# Side-chain edits to a minibinder against a Secundilactobacillus DUF4828 protein

A proline in a short loop between two strands sits at the heart of this site on the DUF4828 domain-containing protein from Secundilactobacillus. An aspartate follows it, and the surrounding surface is largely nonpolar. Our binder has 86 residues and meets that surface with its first and third helices and two strands. Every structure here, and every gain, loss or tie in binding, is computed rather than measured.

Target sequence: MKNGQSFFRDFLPKQKHTKQSKKVSPIIFVGSWQLQLSDNARIHSLVIGPDLTVNIDHRTIPAQVESLTSDSLVLLDHYGYHITIQADNDVPVQLFDEADDVYYVISPVQDQ

Starting binder: NFEGLSKKEQKELEKIIFEFLQKLVNKYWVYSPEKVAYVLKDENKLKDYLKDLYEFKAEYSPYLPEVMQEFIQMLINLAKIMIANQ

Co-folded model of the target and the binder:
């Protein structure tokens, strides 16, 4: 783990859950991800740090963690709007930006 | 739930404790635009980071929901793996 890649990717459970009944660990949010409005839309970077700080397009979102559950991470920004990150099958899949009233699809970083 | 606290008071306590964790982690990690990732500020401080995480866990983790306890444990596990790979 000495390269420039996020160490958290190698640590996160990335396998499909062939038979899983385990609760989702909130560590699954940590890592580098991609955001898109749709499959054809422009790709934005999403990076969630080990302190659950959220960075979008190289800008740290000024927000506090409001809640953390097995399948959601909710942030409250300094203007009182929420950013809600939902997981499904132990993988983040959606980000809702309340301030802009926009839903994004989350996907893993793969090919650039 | 702990005795003597309302549900609201318990959530406020959890928020404050989690903010302490964030400040601890932020002493050691920083966002790198070049790597598009969070990276350690100083790999020579990994043992200090692990020690701080253990102390935090011992003092605060019993007051946190299970999901947050698991998160703290995964941070510890990651730090241990990183130290082992030095």
């Amino acid at each position: 783990m000495k390269n420039g890649q996020s160490f958290f990717r190698d640590f996160l459970p990335k396998q499909k859950h062939t038979k899983q009944s385990k609760k989702v660990s909130p560590i699954i949010f940590v890592g580098s991800w991609q955001l898109q409005l749709s499959d054809n839309a422009r790709i934005h970077s999403l990076v969630i740090g080990p302190d659950l700080t959220v960075n979008i397009d190289h800008r740290t979102i000024p927000a506090q963690v409001e809640s953390l559950t097995s399948d959601s991470l909710v942030l409250l920004d300094h203007y009182g709007y929420h950013i809600t990150i939902q997981a499904d099958n132990d993988v983040p899949v959606q980000l809702f930006d309340e301030a802009d009233d926009v839903y994004y699809v989350i996907s893993p970083v793969q090919d650039q | 739930n702990f005795e003597g606290l309302s549900k609201k008071e318990q959530k406020e306590l959890e928020k404050i404790i989690f903010e302490f964790l964030q400040k601890l982690v932020n002493k050691y990690w920083v966002y790198s635009p070049e790597k598009v990732a969070y990276v350690l500020k100083d790999e020579n401080k990994l043992k200090d980071y692990l020690k701080d995480l253990y102390e935090f866990k011992a003092e605060y983790s019993p007051y946190l929901p299970e999901v947050m306890q698991e998160f703290i444990q995964m941070l510890i596990n990651l730090a241990k793996i990183m130290i082992a790979n030095q």

The proline is target Pro50, and binder Val25, Trp29 and Tyr38 gather around it. The binder's third helix runs past target Pro26 and Ile27 toward Phe7, Phe8 and Phe11. Each variant is made from, and compared with, the incumbent, meaning the best design so far.

1. Put simply, V36Q/Y38R is predicted to make the binder stick far less tightly. Both positions lie in its second strand, where Val36 makes a backbone hydrogen bond to target Ser32 and leans on His58, while Tyr38 covers target Val47 through Pro50, plus Thr53. The variant cannot be placed reliably. A charged arginine probably suits that mostly nonpolar patch poorly, though the glutamine may share the blame.

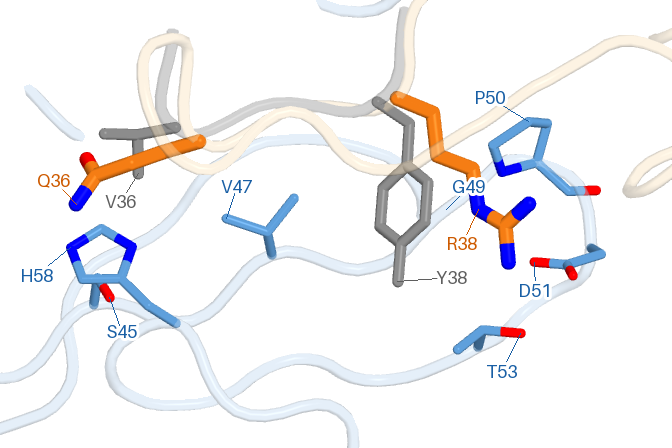
V36Q/Y38R laid onto the earlier pose, with old side chains gray, new ones orange, and target residues including Val47, Pro50 and His58 blue. The close-ups each come from a single predicted structure, whose polar contacts are dashed; the description keeps to bonds found in a majority of the models.

2. On this prediction, K35Y would make binding much weaker. Binder Lys35, in a loop, only grazes target Asn3 and Gly4, yet with tyrosine there no dependable pose emerges. Such slight contacts do not explain so large a loss.

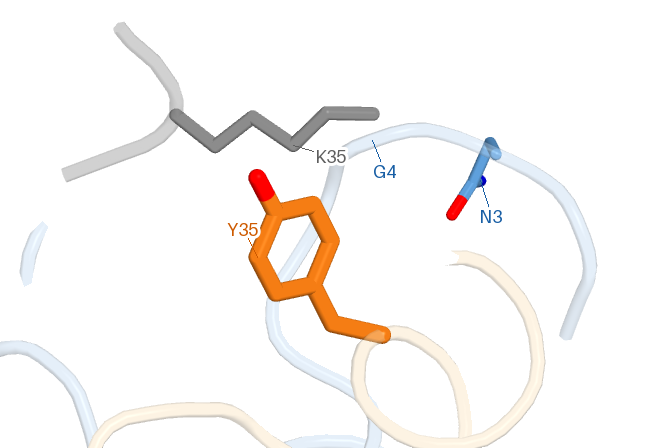
K35Y laid onto the earlier pose, beside target Asn3 and Gly4.

3. Predicted affinity for F71Y is compromised. Phe71, in the binder's third helix, nestles against target Pro26, Ile27 and Leu52. Tyrosine keeps Leu52 and adds a hydrogen bond to the backbone of target Pro50, but lets go of the other two. My reading is that the bond does not repay the cost of fitting a hydroxyl into a greasy pocket.

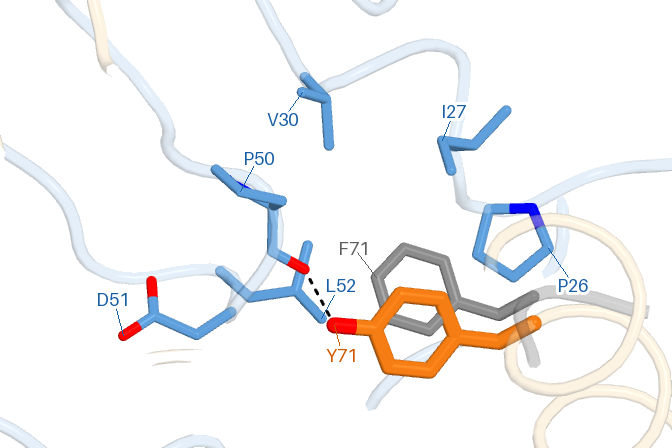
F71Y among target Pro26, Ile27, Pro50 and Leu52.

4. In short, F71N is expected to make the binder hold far less tightly. The ring that lay against target Pro26, Ile27 and Leu52 is gone, and the complex has no trustworthy arrangement. Asparagine is small and polar, so it presumably neither fills the pocket nor matches its chemistry.

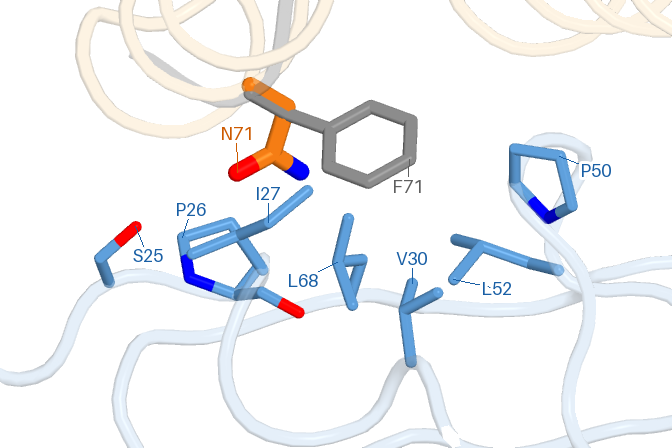
F71N laid onto the earlier pose, with target Pro26, Ile27, Val30 and Leu52.

5. As modelled, A37M would leave binding about the same. Ala37, in the binder's second strand, only brushes target Ser32 and Val47, whereas methionine reaches target Gly4. A glycine near the chain's end offers little to bury against, which may be why the contact adds nothing evident.

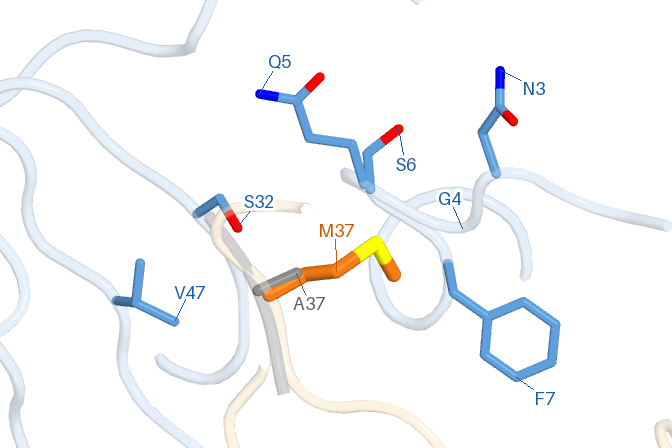
A37M with target Gly4, Ser32 and Val47.

6. Computed affinity for E19M is essentially unaltered. Glu19, in the binder's first helix, has a glancing contact with target Gln64, and methionine finds no lasting partner. The position seems too peripheral for this loss of charge to matter.

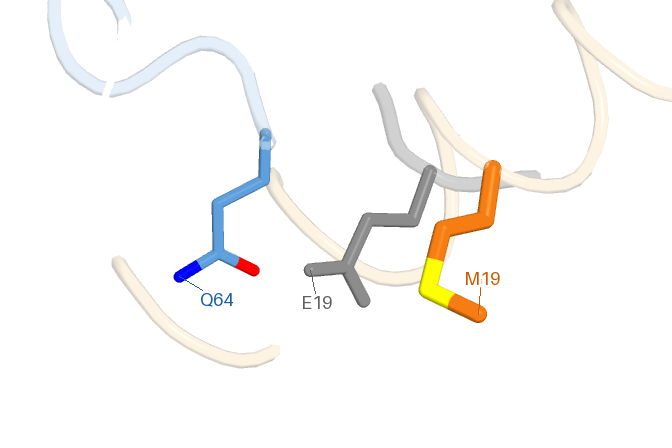
E19M near target Gln64.

7. Put simply, V36L/N77F is predicted to loosen the binder's grip. Leu36 keeps valine's backbone bond to target Ser32 and its contact with His58. In the third helix, binder Asn77 had no consistent partner, and phenylalanine only skims target Phe11 and Gln15, while binder Leu78 picks up target Ile27. These contacts do not account for the loss. Leucine favors a strand less than valine does, and the new ring may be left exposed, so either edit could be responsible.

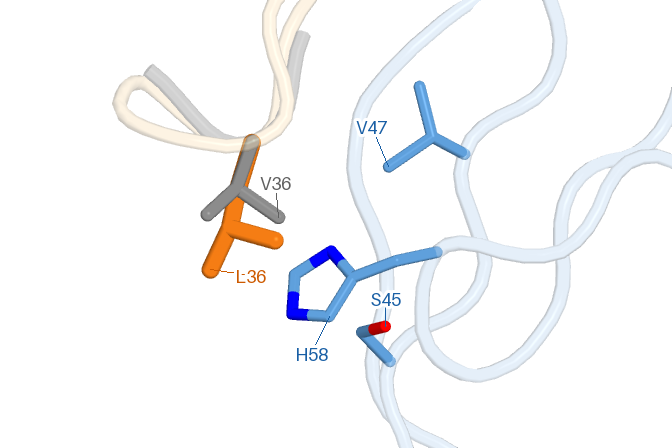
V36L with target Ser45, Val47 and His58.

8. On this prediction, N26D/W29K would make binding far weaker. Trp29, in the binder's first strand, spans target Phe8 and Pro50, and Asn26, in its first helix, just reaches target Asp51. The variant settles into no reliable pose. Lysine lacks the broad face of an indole, and aspartate brings like charges together; both are plausible costs that this pairing cannot separate. The starting design is still the incumbent.

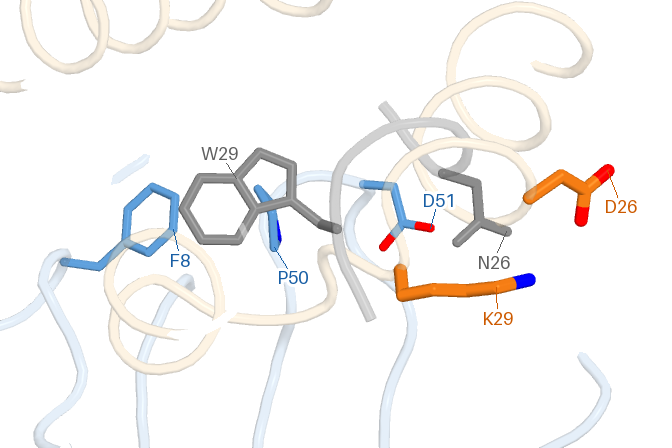
N26D/W29K laid onto the earlier pose, with target Phe8, Pro50 and Asp51.

9. Predicted affinity for N26R/V67G is improved. Where binder Asn26 hardly met target Asp51, arginine lies against it, forms a salt bridge with it and hydrogen-bonds to target Thr53. In the third helix, binder Val67 rested on target Pro26, Leu68 and Thr69; glycine trades that for a backbone hydrogen bond to target Ser25. Binder Pro33 also gains target His58, and binder Phe71 gains Pro50. Charge pairing and a closer backbone approach could each contribute. Both edits are carried forward in the new incumbent.

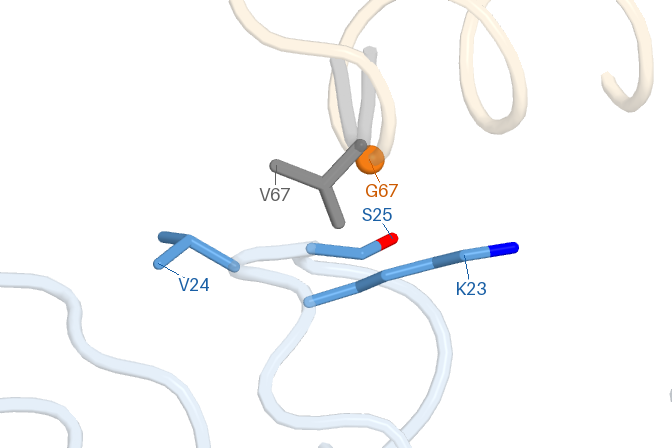
V67G beside target Lys23, Val24 and Ser25, with the earlier binder laid onto the variant's pose.

10. In short, M74G is expected to make the binder stick more tightly. Met74, in the third helix, pressed on target Phe11 and Ile27, while glycine merely grazes Ser25 and Ile27. Binder Glu70 gains a backbone hydrogen bond to target Ser25, although the contacts just acquired by binder Pro33 and Phe71 lapse. I suspect that removing bulk lets the helix seat better, despite glycine's usual cost to helix stability. This variant becomes the incumbent.

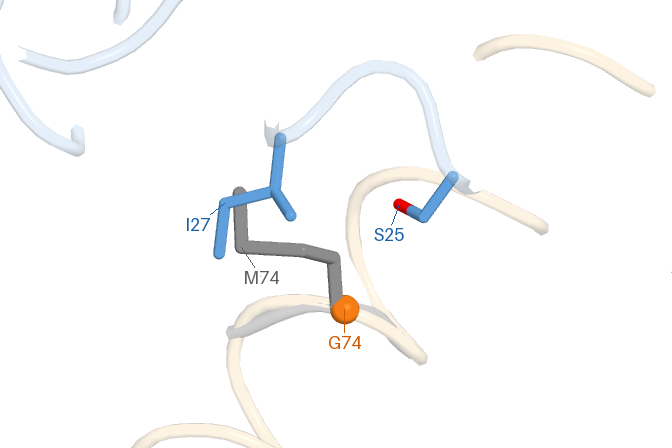
M74G beside target Ser25 and Ile27, with the earlier binder laid onto the variant's pose.

11. As modelled, F71Y/G74E would make binding much weaker. Binder Tyr71 keeps phenylalanine's contacts with target Pro26, Ile27, Val30, Leu52 and Leu68, and again bonds to the Pro50 backbone. Binder Glu74 now bears on target Ser25 and Ile27. Meanwhile binder Glu70 loses its bond to Ser25, and binder Leu75 leaves target Ile27 and Pro50 for Phe8. Renewed bulk at 74 may displace the helix, but tyrosine alone was unfavorable earlier, so the loss cannot be pinned on glutamate.

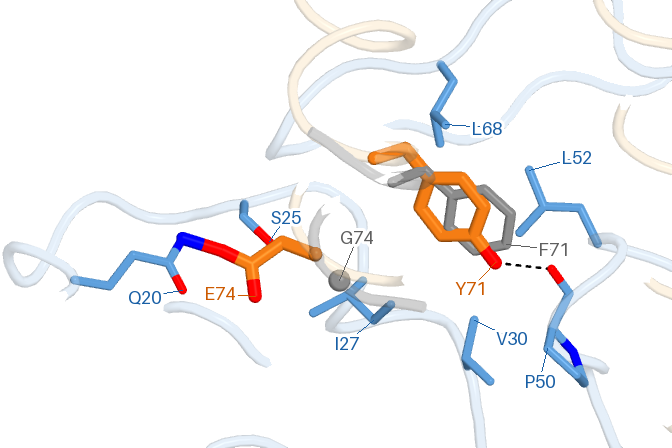
F71Y/G74E with target Ser25, Ile27, Pro50 and Leu52.

12. Computed affinity for F20L/Y54Q is about unchanged. These positions, in the binder's first and second helices, have no persistent target contact before or after, which probably explains the tie. A salt bridge appears between binder Glu70 and target Lys23 without evident benefit, and the incumbent stays.

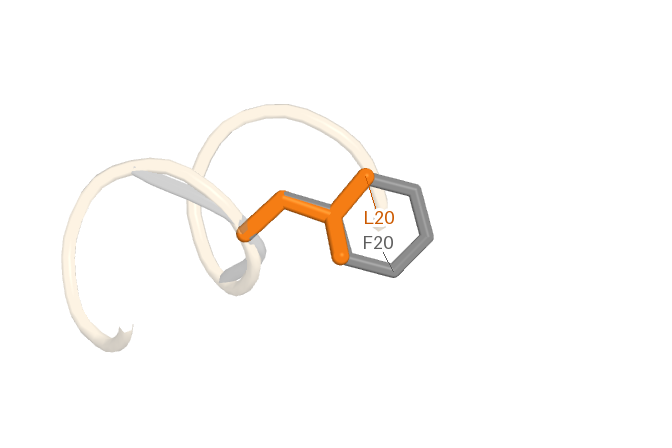
F20L, with no target residue close enough to draw.

13. Put simply, A37Q/E70L is predicted to leave the binder sticking much as before. Like alanine, binder Gln37 only brushes target Ser32 and Val47, now with Gly4 too. Binder Leu70 gives up glutamate's contact with target Pro26 but keeps the bond to Ser25, as a backbone interaction can. Binder Glu66 and Ile81 gain contacts with target Lys23 and Phe11, respectively. Neither edit is kept.

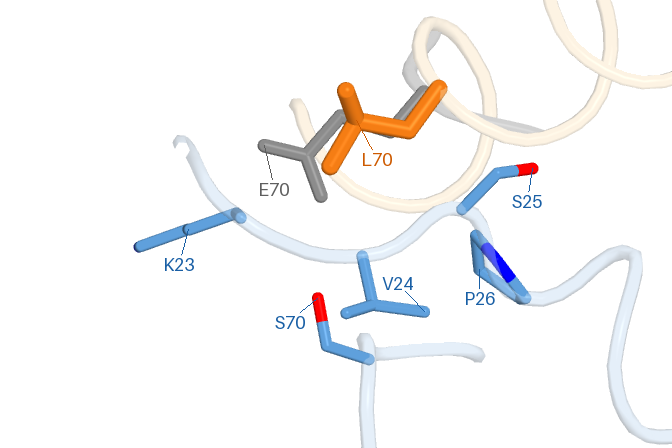
E70L with target Lys23, Ser25 and Pro26.

14. On this prediction, L78V/I81Q would make little difference to binding. Late in the binder's third helix, Val78 holds leucine's contacts with target Phe8 and Phe11 and adds Leu12. Binder Ile81 rested on target Pro13, whereas glutamine only skims Phe11. A smaller nonpolar residue apparently suffices at 78, and 81 looks peripheral, though opposing effects could cancel.

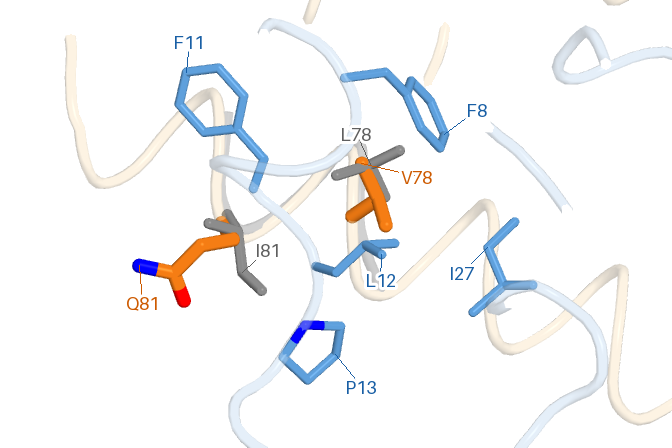
L78V/I81Q with target Phe8, Phe11, Leu12 and Pro13.

15. Predicted affinity for R26Q/M82L is essentially unaltered. Binder Gln26 hydrogen-bonds to target Asp51, replacing arginine's salt bridge and dropping the bond to Thr53. Near the end of the third helix, binder Leu82 loses methionine's hold on target Phe7 and Phe11. The salt bridge thus seems dispensable, a caution against crediting arginine alone for the gain in variant 9.

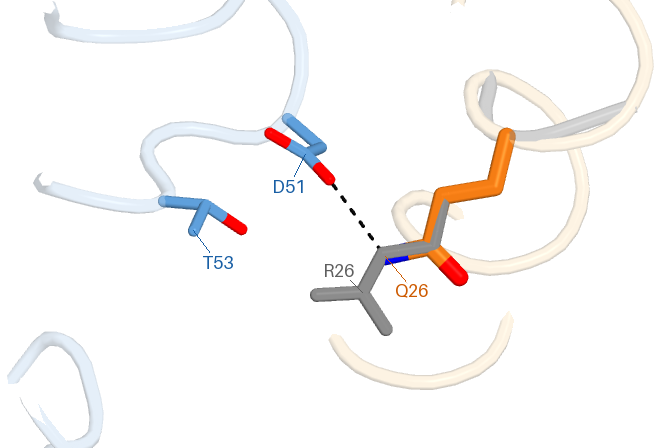
R26Q with target Asp51 and Thr53.

16. In short, D52E/Y54Q is expected to leave the grip about as it was. Both residues belong to the binder's second helix and make no sustained contact with the target in either form. Binder Ile81 picks up target Phe11 to no apparent effect, and the incumbent stands.

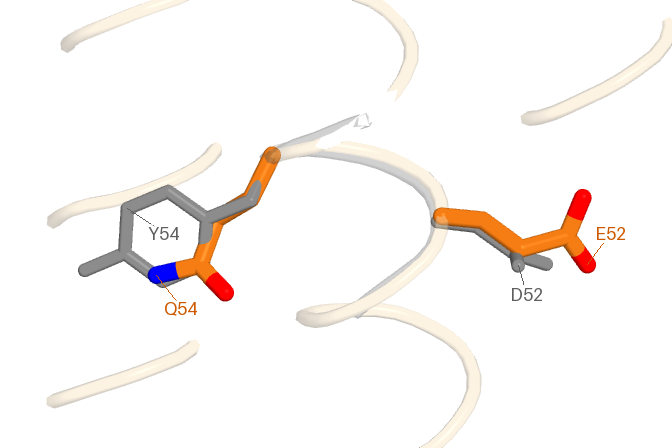
D52E/Y54Q, with no target residue near enough to show.

17. As modelled, Y38Q/L75A would make binding far weaker. In the incumbent, binder Tyr38 lies along target Val47 through Pro50 and hydrogen-bonds to Asn55, while Leu75, in the binder's third helix, touches target Ile27 and Pro50. The variant has no credible pose. Both edits strip nonpolar surface from around the proline, a likely cause, though their shares are unknown.

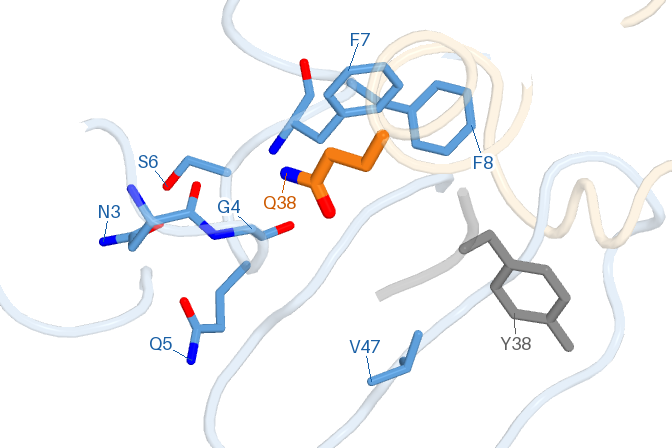
Y38Q laid onto the earlier pose, with target Asn3 through Phe8 and Val47.

The best design overall is variant 10, which carries N26R/V67G/M74G and is predicted to bind far better than the start.

Final binder: NFEGLSKKEQKELEKIIFEFLQKLVRKYWVYSPEKVAYVLKDENKLKDYLKDLYEFKAEYSPYLPEGMQEFIQGLINLAKIMIANQ

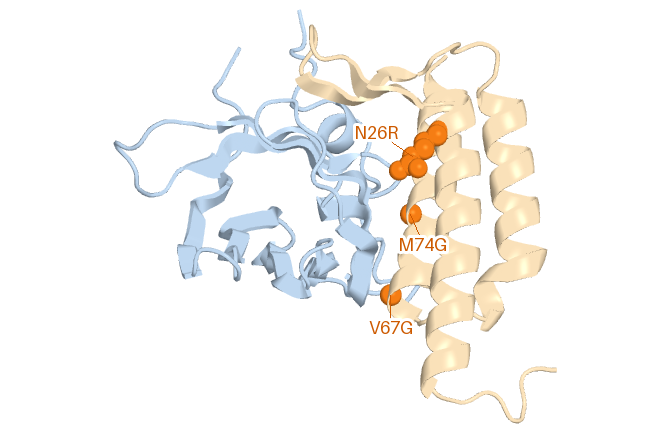
The final complex, with the target pale blue, the binder pale orange and the side chains that differ from the start as orange spheres.

The predictions favor a binder that covers target Pro50 and its neighbors with aromatic and aliphatic side chains. The clearest case is binder Phe71, in the pocket of target Pro26, Ile27, Val30, Leu52 and Leu68, where tyrosine does worse and asparagine far worse. Binder Trp29, Val36, Tyr38 and Leu75 also look worth keeping, although each was changed only alongside another residue. Binder Phe18, Gln22, Val25 and Tyr31 contribute contacts but remain untested.

Opposite target Asp51, the predictions favor a hydrogen-bond donor at binder position 26, with arginine or glutamine both apparently serving. Where the third helix passes target Ser25 and Ile27, they favor minimal bulk: glycine at 74 and, less certainly, at 67. Leucine or valine at binder position 78 suits the target's phenylalanines.

The changes to avoid, on these predictions, are polar groups at binder position 71, tyrosine in place of Lys35, and probably a long side chain at 74 or the loss of the rings at 29 and 38. The edits tried at binder positions 19, 20, 37, 52, 54, 70, 81 and 82 leave predicted binding about where it was.